The binder covered a mostly helical surface of an anti-sigma factor antagonist from Roseburia, where isoleucines and a leucine lay among small serine and glycine residues, with lysines nearby. All structures were computed, and every effect was judged from how favorable the predicted interface looked, with nothing measured at the bench.

Target sequence: MEAAYRKEADCMIVPMPREVDHHVAGNMSREIDLLAESWHVHRIVFDFAGTDFMDSSGIGILIGRKKTMDMHAGKVTAVNLGERVYKIFEKSGLFQIISLEEEEK

Starting minibinder, 90 residues: MSKKEREELKKLEELLKEFRELAEKAMVGGDKKALEEAADLFLKVYREGVRKPSFHIKVFDQMVEIRDKYGLPNEPTDAFYELVIEKADQ

In silico complex, binder last:
Amino acid sequence: MEAAYRKEADCMIVPMPREVDHHVAGNMSREIDLLAESWHVHRIVFDFAGTDFMDSSGIGILIGRKKTMDMHAGKVTAVNLGERVYKIFEKSGLFQIISLEEEEK
Amino acid sequence: MSKKEREELKKLEELLKEFRELAEKAMVGGDKKALEEAADLFLKVYREGVRKPSFHIKVFDQMVEIRDKYGLPNEPTDAFYELVIEKADQ
Repeated sequence: MEAAYRKEADCMIVPMPREVDHHVAGNMSREIDLLAESWHVHRIVFDFAGTDFMDSSGIGILIGRKKTMDMHAGKVTAVNLGERVYKIFEKSGLFQIISLEEEEK
Repeated sequence: MSKKEREELKKLEELLKEFRELAEKAMVGGDKKALEEAADLFLKVYREGVRKPSFHIKVFDQMVEIRDKYGLPNEPTDAFYELVIEKADQ
């Protein structure tokens, strides 16, 4: 099943796969960049609800999109971090770059 | 730009130069001591002083530049982050 990227207003929701590694990173980066440009999004939200693991290639997806969005005064956030992915964010310093998005009431 | 901001930028540039040298030794030469020092430098910046999101981004960019310049696989970059995460638990 292909990842189902969604546009909600000026926000793109990116569902992350179960393992975010070099097998997926190149294709995902290209797809995200193409869609963000085509959809003129102002914000990218990485959804980790289904994600169990992430390595430096996954970190690269996040950093690369942060760089692109920063150039256009956009935002990058993350939601639904499981315990293991949360530890990676916390221990690798990613929270200084990408913030958690709180759920609306 | 204030005097304090100029001093912070100079510190960041110096740290990035030091990181680049350590990263090349670690990634190209397999120097495990350099890898340790690179991870320590990275964590020091984020724990005790200069909290700049751009520093992390530039550190990552330097590793990508080294990887691409020398045709390296992803494993050296993975090793850096694995070590950072391990050291952060200490």

Each variant was made from, and compared with, the best design so far, called the template. Replacements always refer to binder residues.

K52F replaced a lysine in helix 3 that had no steady contact with the target. Predicted affinity fell, and the template was kept. The variant could not be placed on the target with confidence, so no contacts were available to explain the loss.

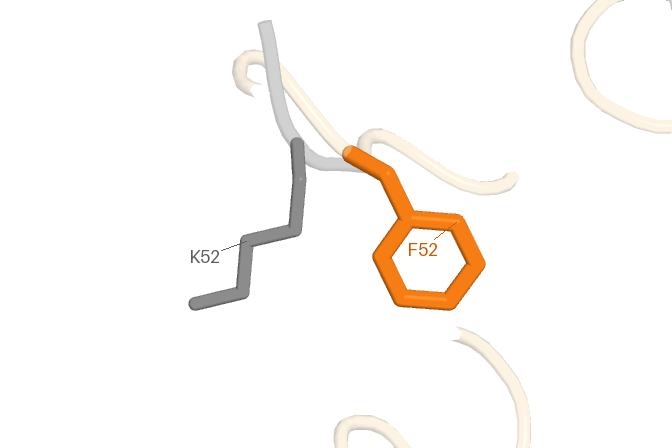
K52F, with no target residue near enough to draw; close-ups show the old side chain in gray, the new one in orange and target residues in blue. These views use one predicted model apiece and draw its polar contacts as dashes; a bond that most other predictions lack is treated as absent in the text.

Y81K changed a helix 4 tyrosine that rested against target S56 and I59. Predicted affinity fell sharply, and no reliable binding arrangement emerged. A flexible, charged lysine was probably a poor substitute for a broad ring beside the nonpolar I59.

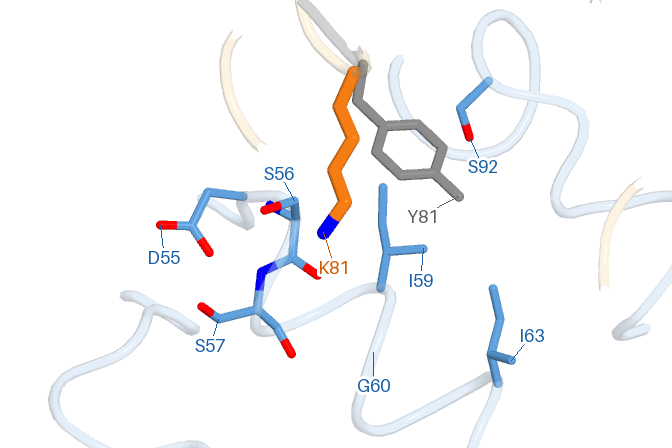
Y81K, laid onto the template's pose, with target D55, S56, S57, I59, G60, I63 and S92.

D78K/Y81I altered the same tyrosine together with D78 in helix 4, which hydrogen-bonded to the side chain and backbone of target S56 while lying near the like-charged target D55. A large fall in predicted affinity followed, with the binder's placement uncertain. Lysine might have relieved the repulsion, but it could not accept hydrogen bonds as aspartate did, and isoleucine lacked the ring. Either replacement could have been responsible.

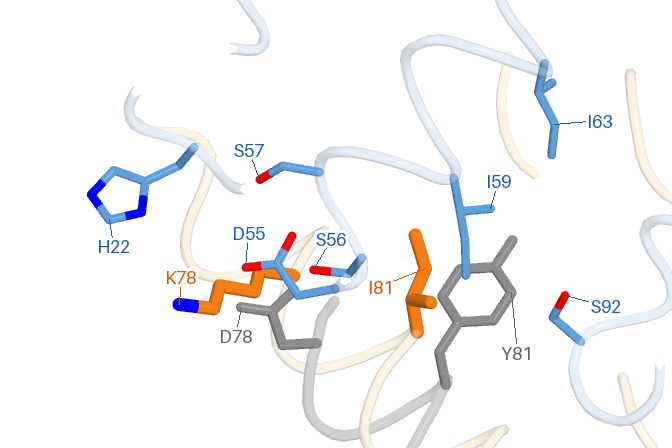
D78K/Y81I with target H22, D55, S56, S57, I59, I63 and S92.

I57D/I85Q exchanged two isoleucines: I57 in helix 3 lay against target I63, K67 and I97, and I85 in helix 4 against target I88, K91 and S92. Predicted affinity fell far below that of the template, and the modelled complex was unreliable. Polar groups are costly to strip of water, which probably made them unsuitable for these largely nonpolar contacts, although the two effects were not separated.

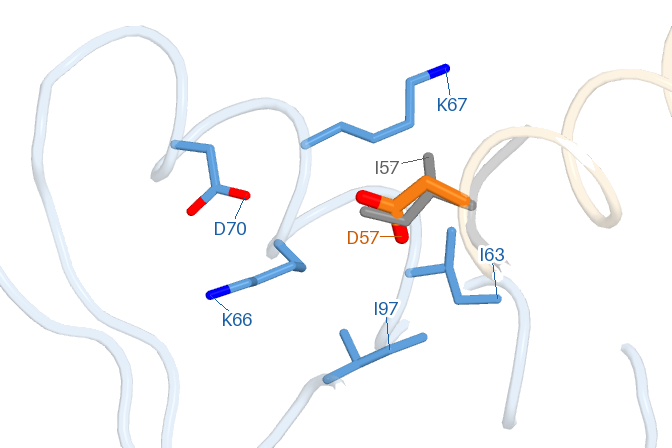
I57D, superimposed on the template's pose, with target I63, K66, K67, D70 and I97.

Y81T put threonine in place of the tyrosine covering target S56 and I59. The fall in predicted affinity was steep, and the binder had no dependable position. Keeping a hydroxyl was evidently not enough, perhaps because the short side chain could not span the surface that the ring had covered.

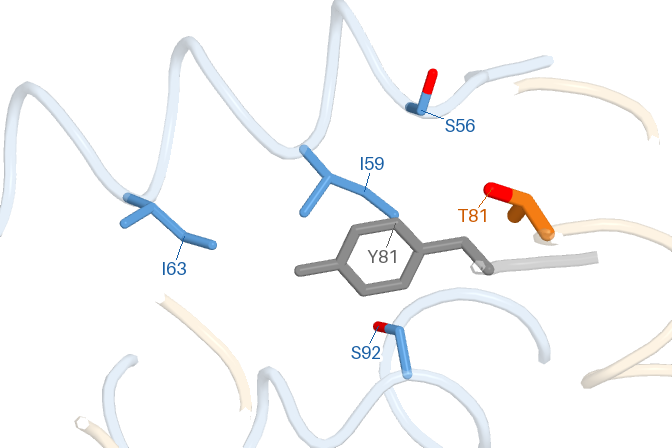
Y81T with target S56, I59, I63 and S92.

T77I replaced a helix 4 threonine that touched target S56. Predicted affinity rose greatly, and this variant became the template. I77 still touched S56, while new hydrogen bonds joined the backbone of binder K52 to target Q96, and binder N74 to target S57. Isoleucine kept threonine's branched shape and added nonpolar bulk, which may have seated helix 4 more snugly and allowed the other contacts to form.

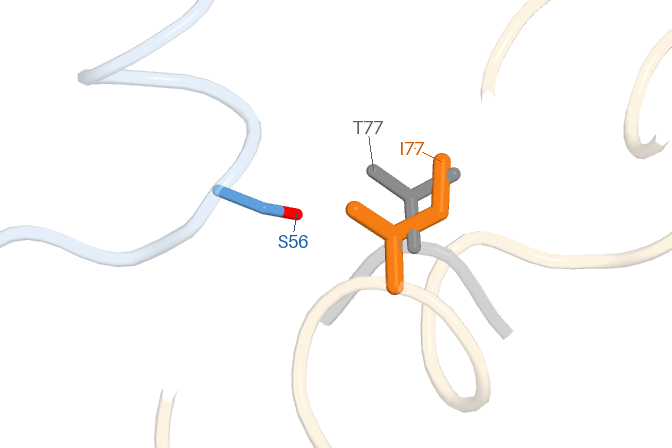
T77I beside target S56.

P53A changed a helix 3 proline lying against target I97. Predicted affinity rose, and the replacement was carried forward. Alanine kept the I97 contact, while binder K52 traded its backbone hydrogen bond to target Q96 for packing against that residue. With so little altered at the interface, the benefit may have come from alanine's preference for helices or from relaxing proline's backbone constraint.

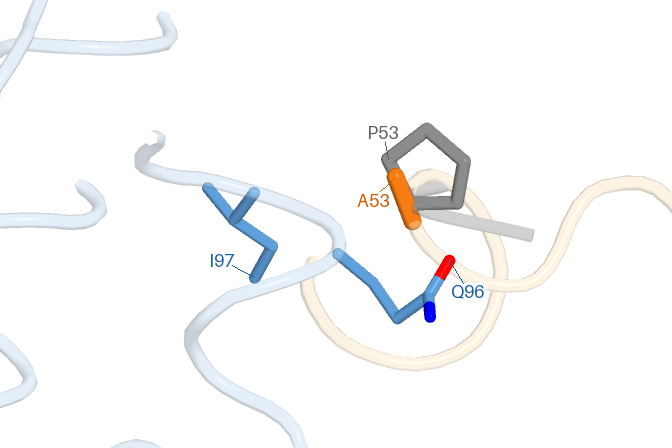
P53A with target Q96 and I97.

Y81H/A88Q combined two replacements in helix 4, where Y81 now touched target S56, I59 and S92, and A88 touched target K91. The pair brought a large fall in predicted affinity and left the binding geometry unresolved. Histidine may have covered too little surface, or glutamine may have crowded K91; this variant alone could not distinguish the two.

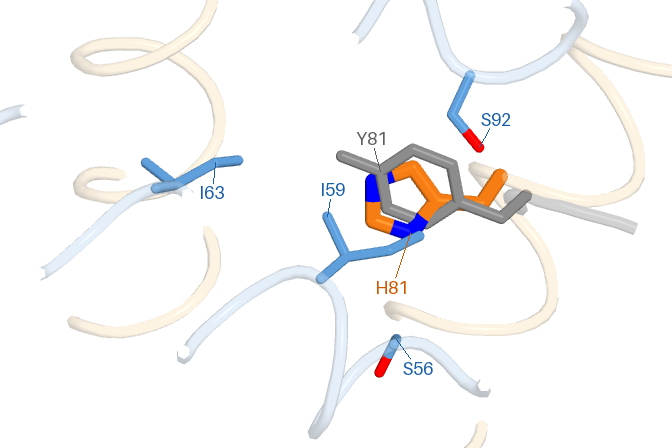
Y81H with target S56, I59, I63 and S92.

D78P replaced the aspartate that sat near target D55 and hydrogen-bonded to target S56. Predicted affinity fell markedly, and no trustworthy complex was obtained. As with lysine here, losing the carboxylate's hydrogen bonds plausibly outweighed any relief from repulsion. Proline also lacks a backbone NH and may have disturbed the local structure.

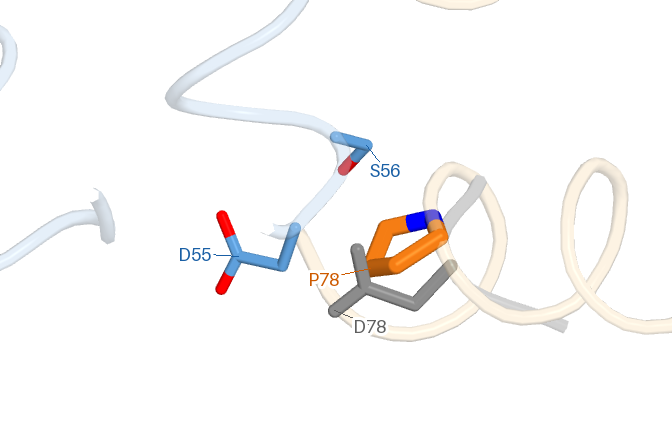
D78P, laid onto the template's pose, with target D55 and S56.

F42Y added a hydroxyl to a helix 2 phenylalanine that only grazed target S92. Predicted affinity fell by a wide margin. The tyrosine pressed against S92 and hydrogen-bonded to its backbone, but binder Y46 and K52 both lost contact with target Q96, and binder H56 gained Q96 while losing target L94. Making room for the hydroxyl may have shifted the neighboring packing at a cost greater than the new bond was worth.

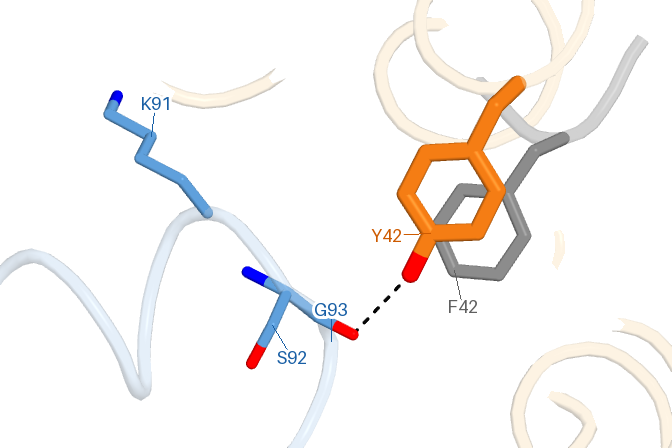
F42Y with target K91, S92 and G93.

I57W enlarged the helix 3 isoleucine seated among target I63, K67 and I97. The result was a steep fall in predicted affinity. Tryptophan kept those partners and also reached target K66, but binder A53 parted from target I97 and binder I85 from target S92. The bulky ring probably propped the surfaces apart.

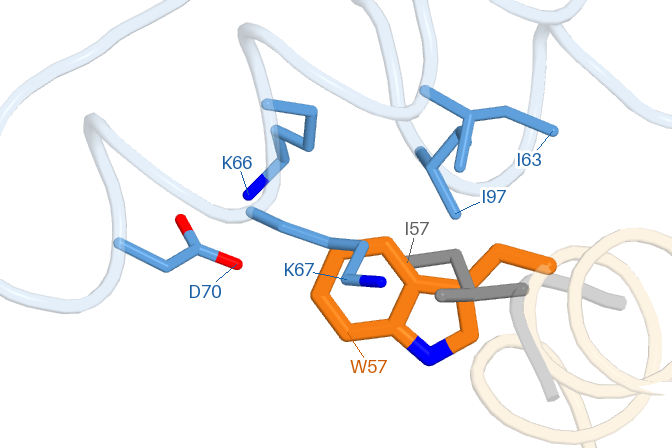
I57W with target I63, K66, K67, D70 and I97.

Y81H, on its own, changed the ring that lay over target S56, I59 and S92. Predicted affinity fell heavily, and the binder could not be positioned reliably. Histidine was therefore sufficient for a large loss without A88Q. Aromatic character alone seemed inadequate, probably because this ring was smaller and more polar than tyrosine's.

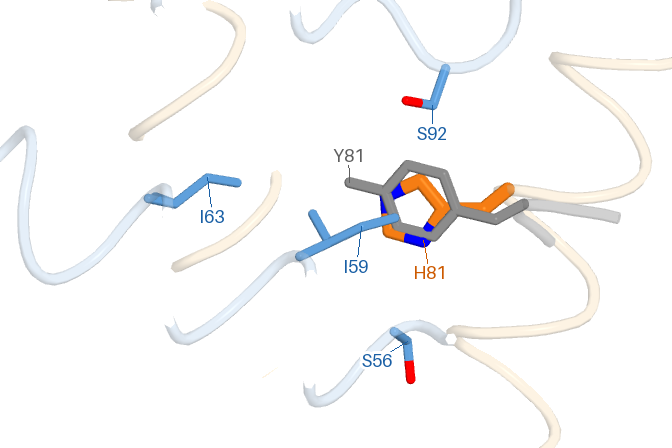
Y81H beside target S56, I59, I63 and S92.

K52F/D89E replaced K52, which by now rested on target Q96, and D89 in helix 4, which formed salt bridges with target K87 and K91. A rise in predicted affinity made this variant the template. F52 lay against target G93 and Q96, while E89 packed along both lysines and kept the salt bridge to K87. Binder A53 lost contact with target I97, and binder I85 with target S92, so those same losses were unlikely to explain I57W by themselves. The phenyl ring may have suited the exposed backbone at glycine, and the longer glutamate may have fitted the lysines better. Since K52F alone had lowered predicted affinity in the starting design, either D89E supplied the gain or the other replacements had created a setting in which phenylalanine helped.

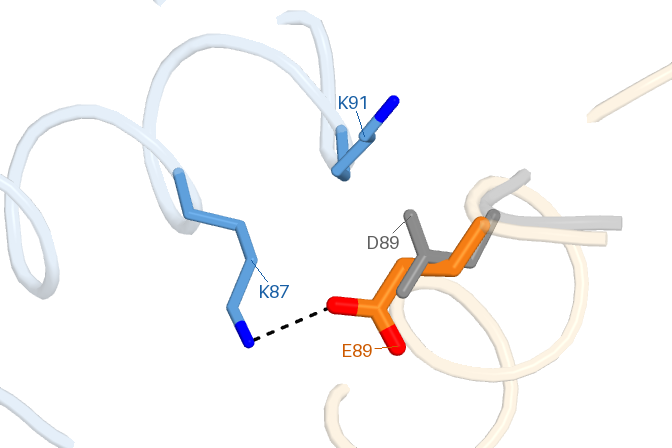
D89E with target K87 and K91.

I85W changed the helix 4 isoleucine that now touched target K87, I88 and K91. Predicted affinity stayed about level, and the template was retained. Tryptophan lay against I88 and K91 and hydrogen-bonded to target S92, which binder H56 also came to pack against. However, binder Y81 lost S92, and binder E89 left K87 for a salt bridge with K91. The site appeared to accommodate a large ring, with gains and losses roughly cancelling.

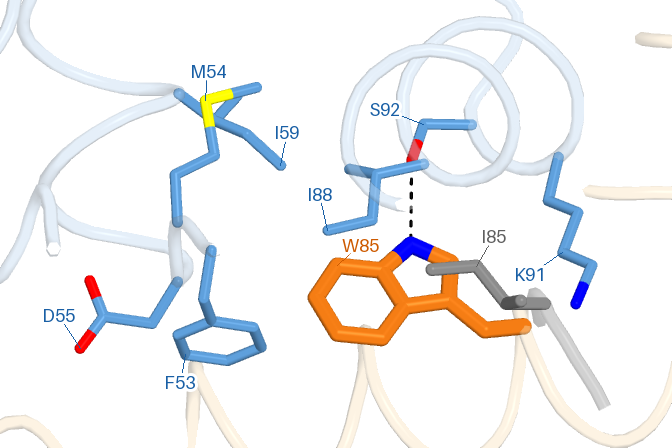
I85W with target F53, M54, D55, I59, I88, K91 and S92.

Y46K/F60W altered Y46 in helix 2, which hydrogen-bonded to the backbone of target E90 and touched target G93, and F60 in helix 3, which covered target I59, G60 and I63. Predicted affinity was essentially unchanged, and neither replacement was kept. K46 lay along target S92 and G93, while W60 retained the phenylalanine's partners and added target S56. Both replacements may have been tolerated, or one may have offset the other.

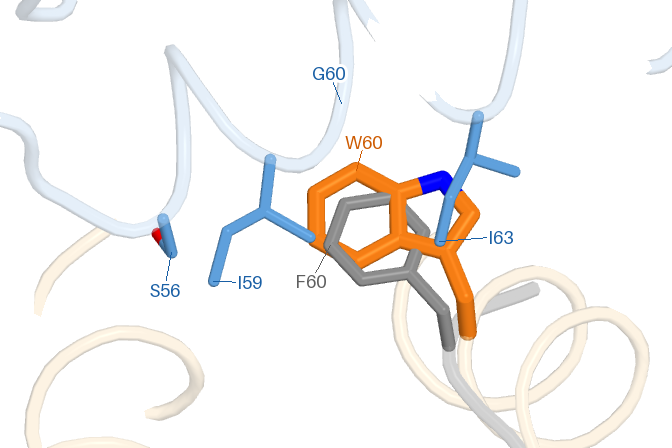
F60W with target S56, I59, G60 and I63.

I77T/Y81S restored threonine where I77 touched target S56, and shortened the tyrosine spanning target S56, I59 and S92. Predicted affinity fell sharply, leaving no credible binding arrangement. Both replacements probably contributed, since one reversed a large gain and the other resembled Y81T, but their shares were unknown.

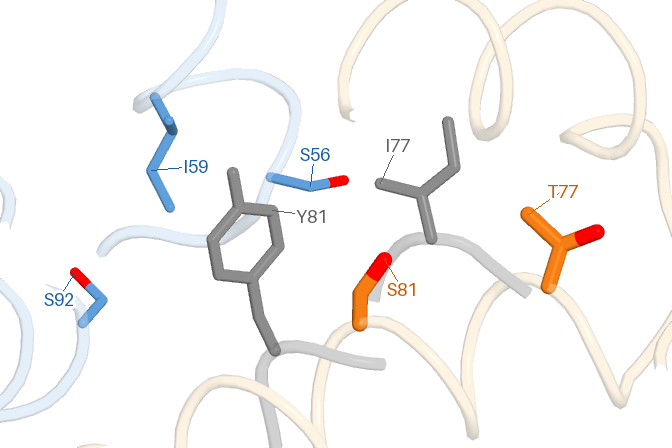
I77T/Y81S, superimposed on the template's pose, with target S56, I59 and S92.

The best design overall carried K52F/P53A/T77I/D89E. Its predicted affinity was far above that of the start, and its interface was modelled with confidence.

Final sequence: MSKKEREELKKLEELLKEFRELAEKAMVGGDKKALEEAADLFLKVYREGVRFASFHIKVFDQMVEIRDKYGLPNEPIDAFYELVIEKAEQ

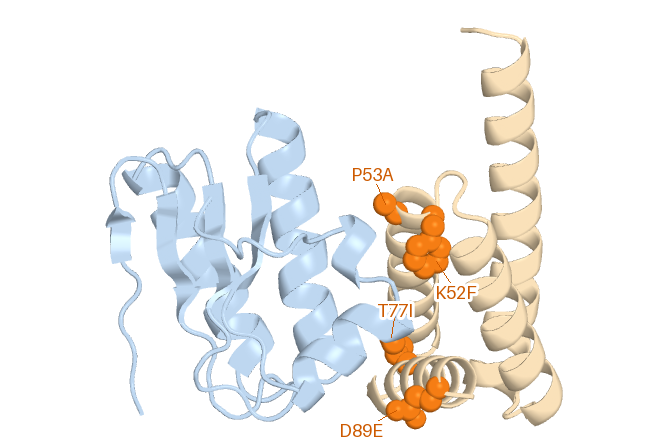
The whole final complex, with the target in pale blue, the binder in pale orange and side chains that differ from the start as orange spheres.

The predictions favored a binder that laid nonpolar side chains from helices 3 and 4 across the target, supported by well-placed polar groups. Around target S56 and I59, they preferred isoleucine to threonine at binder position 77, a hydrogen-bonding aspartate at 78 and tyrosine at 81, where every variant tried fared far worse. The patch around target I63 and I97 appeared to suit a medium-sized nonpolar residue at binder position 57 and an aromatic one at 60, with binder H56 alongside and alanine preferred to proline at 53. Binder D61 and E89 paired with target K67 and K87, position 85 accepted isoleucine or tryptophan, and F52 covered target G93 and Q96, although it was favored only in combination. The predictions argued against shrinking or charging binder position 81, removing the carboxylate at 78, making 57 and 85 polar together, and introducing tryptophan at 57 or tyrosine at 42, even where these made new contacts.